How does an antibody grip a surface that mixes charged and oily side chains? Charges give up water on binding and need partners in return, while nonpolar patches need a close fit. The site here, on a VOC family protein from Actinomycetes, offers a helix bearing glutamates and leucines beside strands and a loop with charged and aromatic residues.

Target: MRLYVPDADAVHRRAVEAGGTSVTKVTHLFFGDRVGRVRDPFGNLYWIQTHIEDVSEEELERRLADPEFVKAMEYVQSADFFPGRER

Starting antibody Fv: VH: EVQLVESGGGLVQPGGSLRLSCAASGFNIDDYSMTWVRQAPGKGLEWVSYISRSGSSTYYADSVKGRFTISRDNSKNTLYLQMNSLRAEDTAVYYCARIKFTGHVIRAAVWGQGTLVTVSS VL: DIQMTQSPSSLSASVGDRVTITCQASQDNFPFANWYQQKPGKAPKLLIYDDSKLETGVPSRFSGSGSGTDFTFTISSLQPEDIATYYCQQFFLPQATFGQGTKVEIK

Folding the sequences together gives this model.
Amino acid sequence: MRLYVPDADAVHRRAVEAGGTSVTKVTHLFFGDRVGRVRDPFGNLYWIQTHIEDVSEEELERRLADPEFVKAMEYVQSADFFPGRER
Amino acid sequence: EVQLVESGGGLVQPGGSLRLSCAASGFNIDDYSMTWVRQAPGKGLEWVSYISRSGSSTYYADSVKGRFTISRDNSKNTLYLQMNSLRAEDTAVYYCARIKFTGHVIRAAVWGQGTLVTVSS
Amino acid sequence: DIQMTQSPSSLSASVGDRVTITCQASQDNFPFANWYQQKPGKAPKLLIYDDSKLETGVPSRFSGSGSGTDFTFTISSLQPEDIATYYCQQFFLPQATFGQGTKVEIK
């Protein structure tokens, strides 16, 4: 399930504090969104997402070649909970 | 009129090489990222490669990494695909396409007609 | 690698019928979908991008939606010119993946 919220960092943190588990930490992605993933205590998975910037076509292309944005997307796309990586 | 025209396909033996060209008209390719997509006879579409506007960034499908090289000559308004160490499974129609980056996706809205590559002994 | 699995592989329908094609990503790795039409002997044509956005010049009988890993493409009223194979597609660094295709025929 995808949840578009005003502040993904705050919602992700509150979900974890309320007994949820961080699956991926909130990460800034190349298309200008901050995206995190949580599992609630019942096992349901949520993408928590905030659009924080509009990114031009030229900048999107540049970000496809930027190692930090590539790593960020690879991390989010792993979809796995990695022990020791979610801290 | 915006057009892409592929050429350079043909029959080649396994282990051989072939260079495909994609000539653009009605627009300057230096304003666009470009891609190659292939389709084996009777099969679905398979993405092959991507190149940025300047040519400084390239990406390849795992099935072709190390064997295929995408390049561009913006002065000739032409995209290329150098295919080396060809295998029977590379037999396909090869399309070039112009990319537009929108939202969360890269979309290919302008395609060429394709050129057939047959790899057979 | 992520796979995109389309259902059904083929279908036959009458003119005026509502046609629905589904596409499922093998993992919930934050997928978004494009939809392409390919008529026999022709290059693919983009219809829908970013799950639900209609490409310019595409008739409004075509639509798309997505939820999680499940993506749906709909033709609200099938026309004779809609005979084609339809592909879903996901593109993320470093890979792009097409579904295997759905062949649509008129009864």
């Amino acid at each position: 399930m995808r949840l578009y919220v005003p502040d993904a960092d705050a919602v992700h943190r509150r979900a974890v504090e309320a007994g949820g588990t961080s699956v991926t930490k909130v990460t800034h992605l190349f298309f200008g969104d901050r995206v995190g993933r949580v599992r609630d205590p019942f096992g349901n998975l949520y993408w928590i997402q905030t659009h924080i910037e509009d990114v031009s076509e030229e900048e999107l292309e540049r970000r496809l070649a930027d190692p930090e944005f590539v790593k960020a997307m690879e991390y989010v796309q792993s979809a796995d909970f990695f022990p020791g990586r979610e801290r | 009129e915006v057009q892409l025209v592929e050429s350079g396909g043909g029959l080649v033996q396994p282990g051989g090489s072939l260079r495909l060209s994609c000539a653009a008209s009605g627009f300057n390719i230096d304003d666009y990222s470009m891609t190659w997509v292939r389709q084996a006879p009777g099969k679905g579409l398979e993405w092959v490669s991507y190149i940025s506007r300047s040519g400084s960034s390239t990406y390849y499908a795992d099935s072709v990494k190390g064997r295929f090289t995408i390049s561009r000559d913006n002065s000739k308004n032409t995209l290329y695909l150098q295919m080396n160490s060809l295998r029977a499974e590379d037999t396909a129609v090869y399309y070039c396409a112009r990319i537009k980056f929108t939202g969360h996706v890269i979309r290919a809205a302008v395609w060429g007609q394709g050129t057939l590559v047959t790899v057979s002994s | 690698d992520i796979q995109m699995t389309q259902s059904p592989s083929s279908l036959s329908a009458s003119v005026g019928d509502r046609v629905t094609i589904t596409c499922q990503a093998s993992q919930d790795n934050f997928p978004f979908a494009n939809w392409y039409q390919q008529k026999p002997g022709k290059a693919p044509k983009l219809l829908i991008y970013d799950d639900s956005k209609l490409e310019t010049g595409v008739p409004s009988r075509f639509s798309g939606s997505g939820s999680g890993t499940d993506f749906t493409f709909t033709i609200s009223s099938l026309q004779p010119e809609d005979i084609a194979t339809y592909y879903c597609q996901q593109f993320f660094l470093p890979q792009a993946t097409f579904g295997q295709g759905t062949k649509v025929e008129i009864k």

Numbering is sequential along each chain, and binder residues are marked heavy or light. All structures and outcomes here are computed predictions, not measurements.

Problem: Heavy Phe101 lies against target Glu57, Leu60 and Leu64, with a backbone hydrogen bond to Glu57, while heavy Gly103 grazes target Phe31. What does heavy F101I + G103R do?

Solution: It is predicted to stabilize the complex greatly and becomes the running best. Ile101 keeps the backbone bond and Leu60, and Arg103 forms a salt bridge with target Asp33. That charge pair plausibly helps, though the edits are not separated. Elsewhere, light Asp28 loses its salt bridge to target Arg37, and light Asn29 gains a backbone bond to target Gln77.

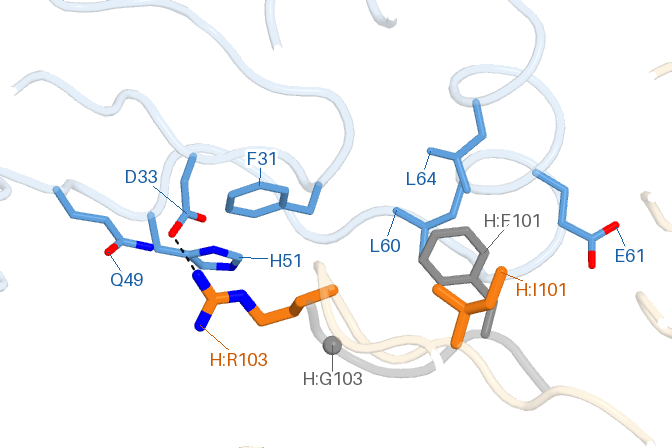
Heavy F101I + G103R near target Phe31, Asp33 and Leu60, with old side chains gray, new ones orange and target residues blue. Throughout, dashed lines are the polar contacts of just the one model drawn; some don't hold up in repeat predictions, and the text doesn't count them.

Problem: Heavy Ile99 skims target Glu57, and heavy His104 rests on target Phe31. How does heavy I99R + H104L fare?

Solution: The prediction is a sharply destabilized complex. No reliable binding pose emerges, so contacts cannot tell us which edit is responsible.

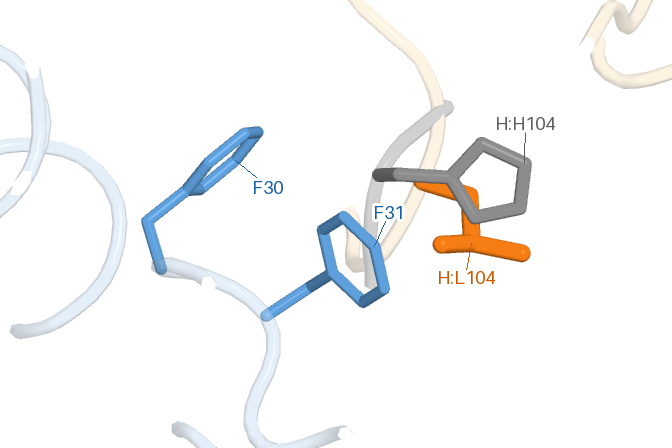
Heavy H104L beside target Phe30 and Phe31.

Problem: Heavy Tyr32 hardly reaches target Glu61, and the backbone of light Pro31 hydrogen-bonds to target Arg2. What follows from heavy Y32W + light P31S?

Solution: This step is predicted to destabilize the complex greatly. Trp32 finds no lasting partner, and Ser31 only brushes Arg2. Proline's rigid ring may help shape the loop, but tryptophan's bulk could also be at fault.

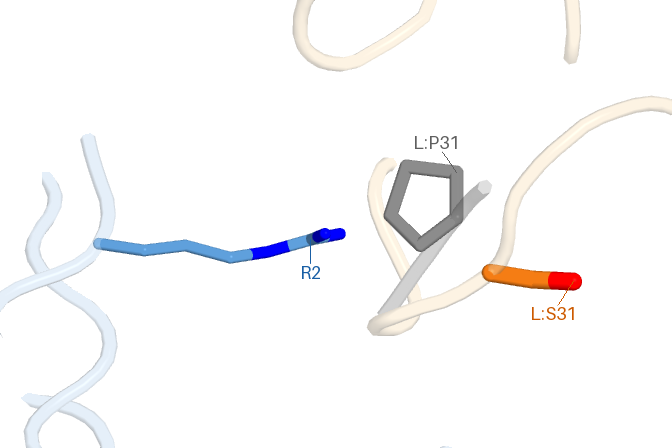
Light P31S beside target Arg2.

Problem: Heavy Ser33 hydrogen-bonds to target Glu61, and light Pro31 holds target Arg2 through its backbone. What about heavy S33R + light P31G?

Solution: The pair is predicted to destabilize the complex. Arg33 forms a salt bridge with Glu61 and touches target Leu64, while Gly31 keeps the Arg2 bond. Glycine may loosen the loop, or the new arginine may add little because heavy Arg53 already pairs with Glu61.

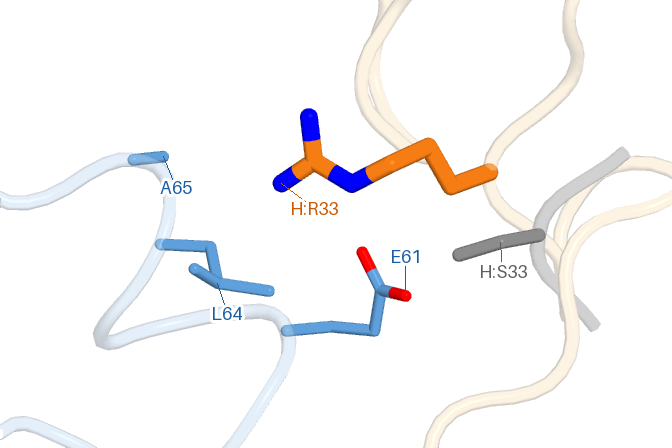
Heavy S33R among target Glu61, Leu64 and Ala65.

Problem: Heavy Ser57 grazes target Ala65, and light Phe92 sits against target Met73. What comes of heavy S57N + light F92Y?

Solution: Together they are predicted to stabilize the complex, and both join the running best. Asn57 now packs against Ala65, and Tyr92 keeps Met73. Asparagine's longer reach may close a gap, while tyrosine preserves a ring beside the methionine; either could supply the gain.

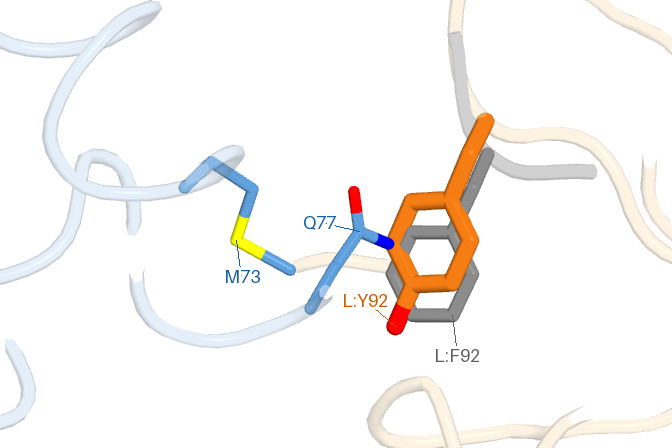
Light F92Y near target Met73 and Gln77.

Problem: Heavy Ile101 contacts target Glu57 and Leu60, and light Tyr92 covers target Met73. How does the complex respond to heavy I101Q + light Y92I?

Solution: Strong destabilization is predicted. Ile92 still reaches Met73, but Gln101 loses the Glu57 bond and only skims target Leu60 and Phe30. Heavy Arg53 also loses its Glu61 salt bridge. A polar amide probably suits this oily patch poorly.

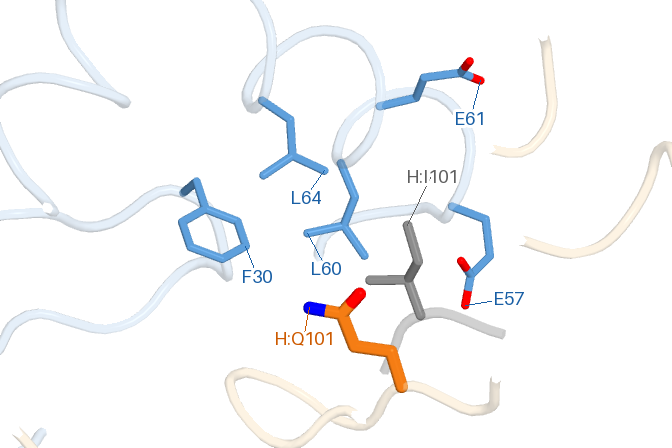
Heavy I101Q near target Phe30, Glu57 and Leu60.

Problem: Light Phe30 nestles among target Arg2, Phe31, Trp47 and Gln49, while light Tyr92 meets target Met73. What is the effect of light F30M + Y92N?

Solution: It is predicted to destabilize the complex severely, leaving no trustworthy pose. Two flat rings go at once, and a flexible chain and a small amide may not replace their packing.

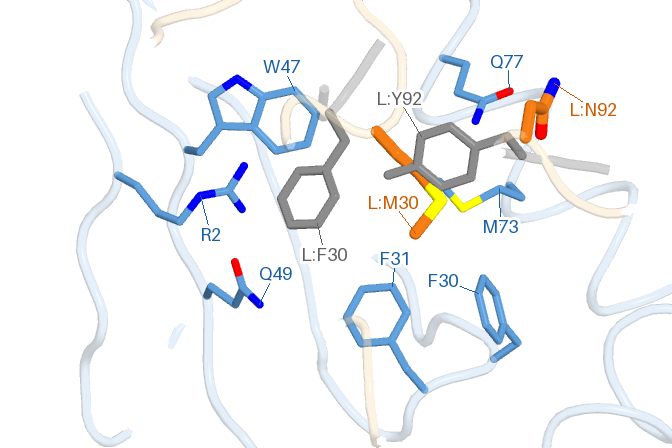
Light F30M + Y92N with target Arg2, Phe31, Trp47 and Met73.

Problem: Heavy Tyr50 brushes target Glu61, and heavy Tyr59 hydrogen-bonds to the backbone of target Leu64. Where does heavy Y50L + Y59D lead?

Solution: The modelled complex is much less stable. Neither new residue keeps a steady hold on the target. Aspartate is probably too short to replace the tyrosine's bond, and it adds negative charge facing an acidic helix.

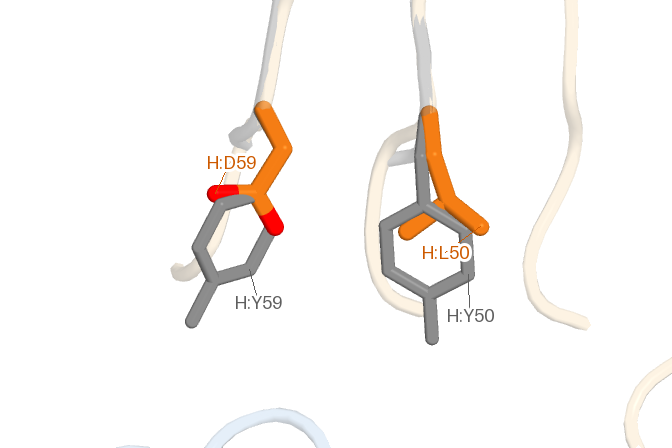
Heavy Y50L + Y59D, with the old binder laid onto the new pose and no target residue close enough to draw.

Problem: Heavy Ile99 skims target Glu57. In the running best, heavy Arg103 pairs with target Asp33, hydrogen-bonds to His51 and leans on Phe31. What does heavy I99H + R103S do?

Solution: This step is predicted to destabilize the complex. His99 merely grazes target Glu61, Ser103 retains only faint contacts, and heavy Lys100 loses a salt bridge to Glu57. Serine lacks arginine's reach and charge, a likely cost, though His99 may contribute.

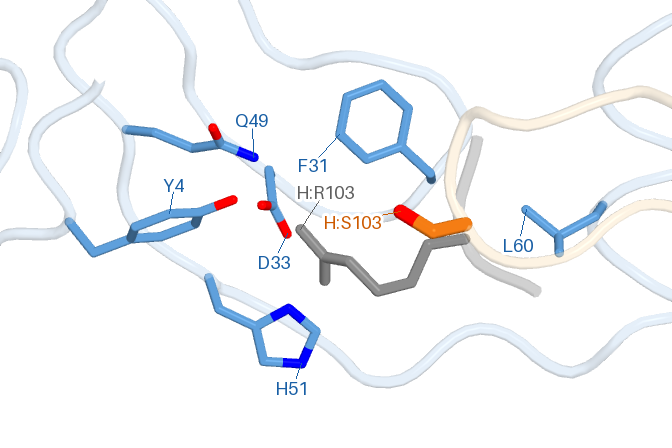
Heavy R103S near target Phe31, Asp33 and His51.

Problem: Heavy Tyr32 is at the fringe of target Glu61, and light Leu93 touches target Leu64. How does heavy Y32W + light L93I compare?

Solution: A large loss of stability is predicted. Ile93 keeps Leu64 and adds target Phe30, while Trp32 just brushes target Glu57, against which heavy Ile101 no longer packs. The contacts explain little. Both steps containing Y32W fare badly, making it a suspect, but it is never tested alone.

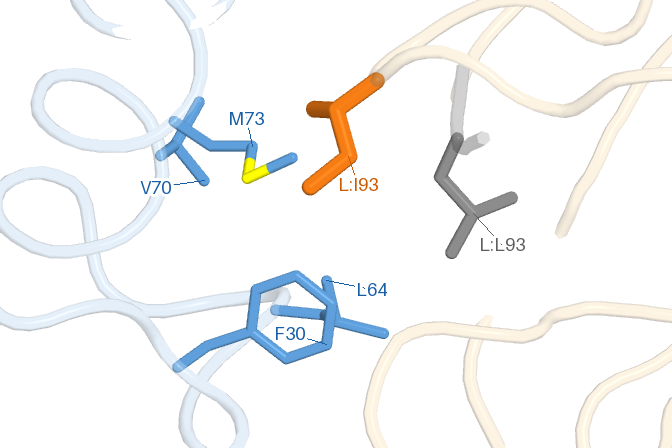
Light L93I near target Phe30, Leu64 and Met73.

Problem: Heavy Ile101 rests on target Glu57 and Leu60, and light Asn29 contacts target Gln77, including through a backbone bond. What happens with heavy I101N + light N29G?

Solution: These edits are predicted to destabilize the complex greatly, and no dependable pose is found. As with glutamine, an amide at heavy 101 may be a poor match for Leu60, while glycine could slacken the light loop.

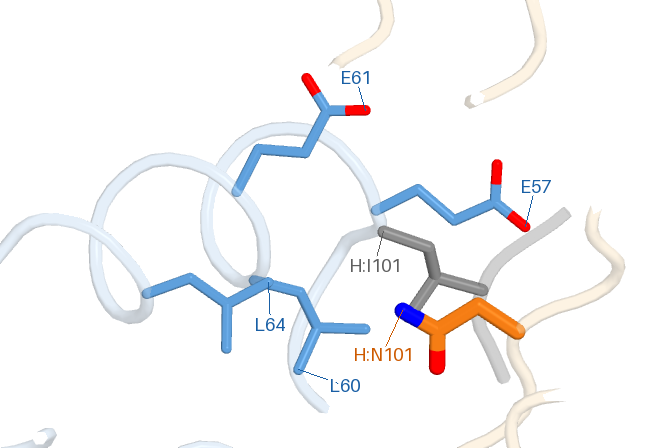
Heavy I101N near target Glu57, Leu60 and Leu64.

Problem: In the running best, light Asp28 again has its salt bridge with target Arg37 and hydrogen-bonds to Trp47. Light Tyr92 lies on target Met73. What of light D28K + Y92H?

Solution: The complex is predicted to be strongly destabilized, with its pose unresolved. Lysine would set a positive charge beside Arg37, so repulsion is a reasonable guess, though histidine also offers Met73 a smaller, more polar ring.

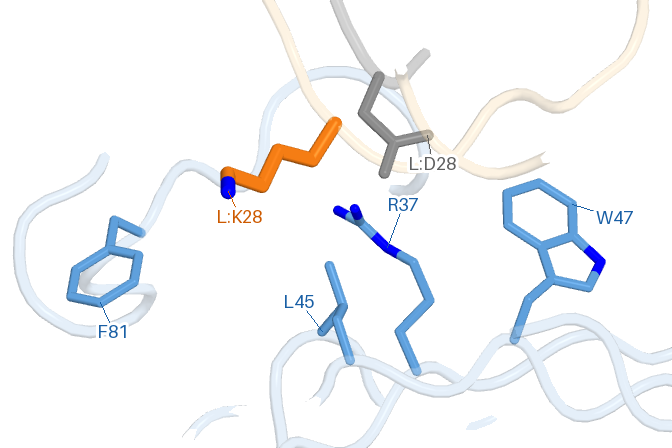
Light D28K near target Arg37 and Trp47.

Problem: Light Asn29 holds target Gln77, and light Phe30 contacts target Arg2, Phe31, Trp47 and Gln49. What does light N29T + F30V bring?

Solution: It is predicted to destabilize the complex severely, again without a credible pose. Valine probably cannot span the ring's partners, and two adjacent beta-branched residues may distort the loop.

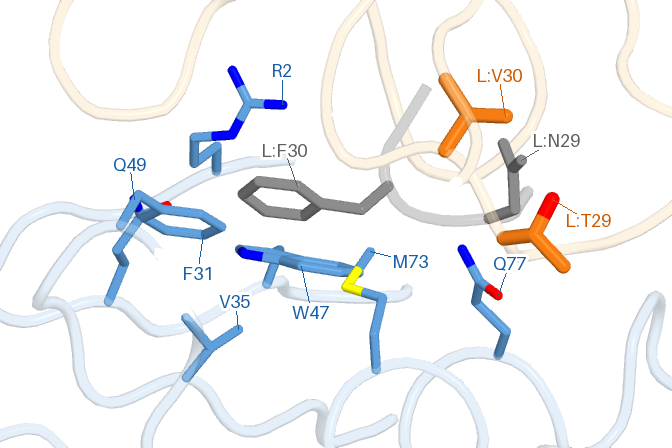
Light N29T + F30V near target Phe31, Trp47, Gln49 and Gln77.

Problem: Heavy Ile101 engages target Glu57 and Leu60, while heavy Ile106 hardly meets target Leu64. How does heavy I101A + I106Y turn out?

Solution: Here the prediction is a large destabilization. The pose shifts: Tyr106 packs against Leu64, and Ala101 keeps Leu60 but moves its backbone bond to target Glu61. Heavy Arg53 loses packing on Glu58 and Glu61. Redistributing bulk seems to pull the binder out of register with the helix.

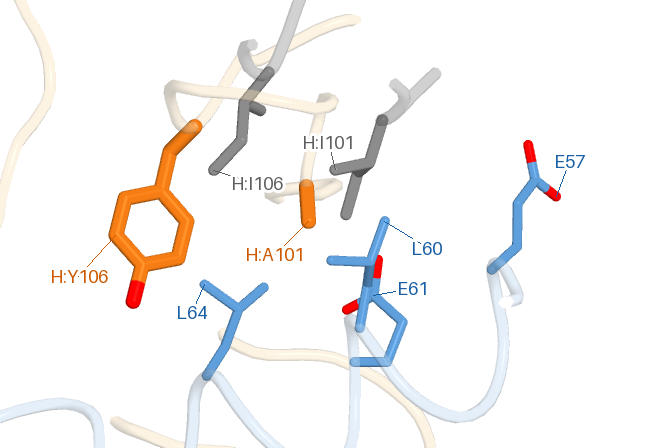
Heavy I101A + I106Y along target Glu57, Leu60, Glu61 and Leu64.

Problem: Light Asn29 makes its backbone bond to target Gln77, and light Tyr92 touches target Met73. What results from light N29D + Y92F?

Solution: The step is predicted to destabilize the complex. Both positions keep their contacts, which leaves the loss unexplained. Aspartate's charge may be unwelcome near target Asp80, or the tyrosine hydroxyl may matter.

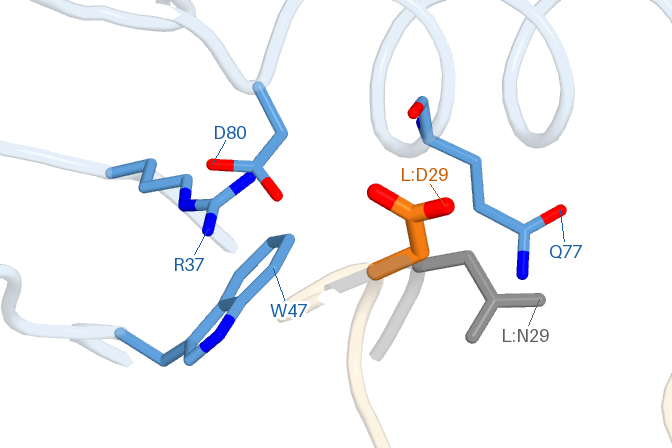
Light N29D near target Gln77 and Asp80.

The best design overall carries heavy S57N + F101I + G103R + light F92Y. It is predicted to form a much more stable complex than the start, with moderate confidence in the modelled interface.

Its sequence: VH: EVQLVESGGGLVQPGGSLRLSCAASGFNIDDYSMTWVRQAPGKGLEWVSYISRSGSNTYYADSVKGRFTISRDNSKNTLYLQMNSLRAEDTAVYYCARIKITRHVIRAAVWGQGTLVTVSS VL: DIQMTQSPSSLSASVGDRVTITCQASQDNFPFANWYQQKPGKAPKLLIYDDSKLETGVPSRFSGSGSGTDFTFTISSLQPEDIATYYCQQFYLPQATFGQGTKVEIK

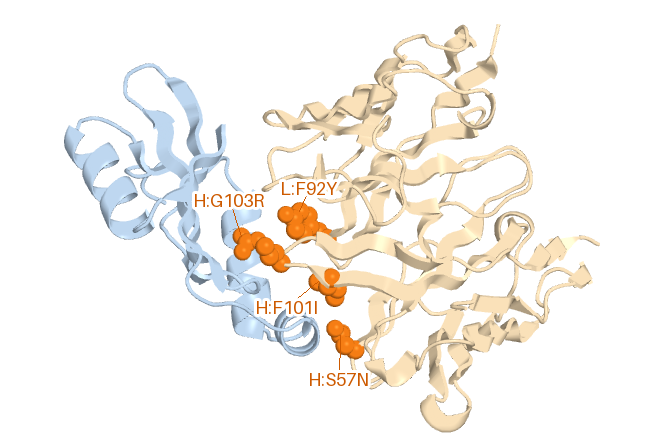
The whole final complex, with the target pale blue, the binder pale orange and side chains that differ from the start as orange spheres.

What does this target want? Since every step pairs two edits, preferences at single positions remain inferences. Along the helix, the predictions favor positive charges at heavy Arg53 and Lys100 for target Glu61 and Glu57, and a medium-sized nonpolar side chain, heavy Ile101, on Leu60. Heavy Ser33 and Tyr59 supply hydrogen bonds, heavy Asn57 covers target Ala65, and light Leu93 meets target Leu64.

Across the strands and loop, they favor a long cation at heavy 103 for target Asp33, an acid at light 28 for target Arg37, and rings at heavy 104 and light 30 against target Phe31. Light Asn29, Pro31 and Tyr92 complete the grip on target Gln77, Arg2 and Met73.

The predictions argue against amides or alanine at heavy 101, tryptophan at heavy 32, charge reversal at light 28, and replacing the light 30 ring or the heavy 50 and 59 tyrosines with the nonaromatic side chains tried here.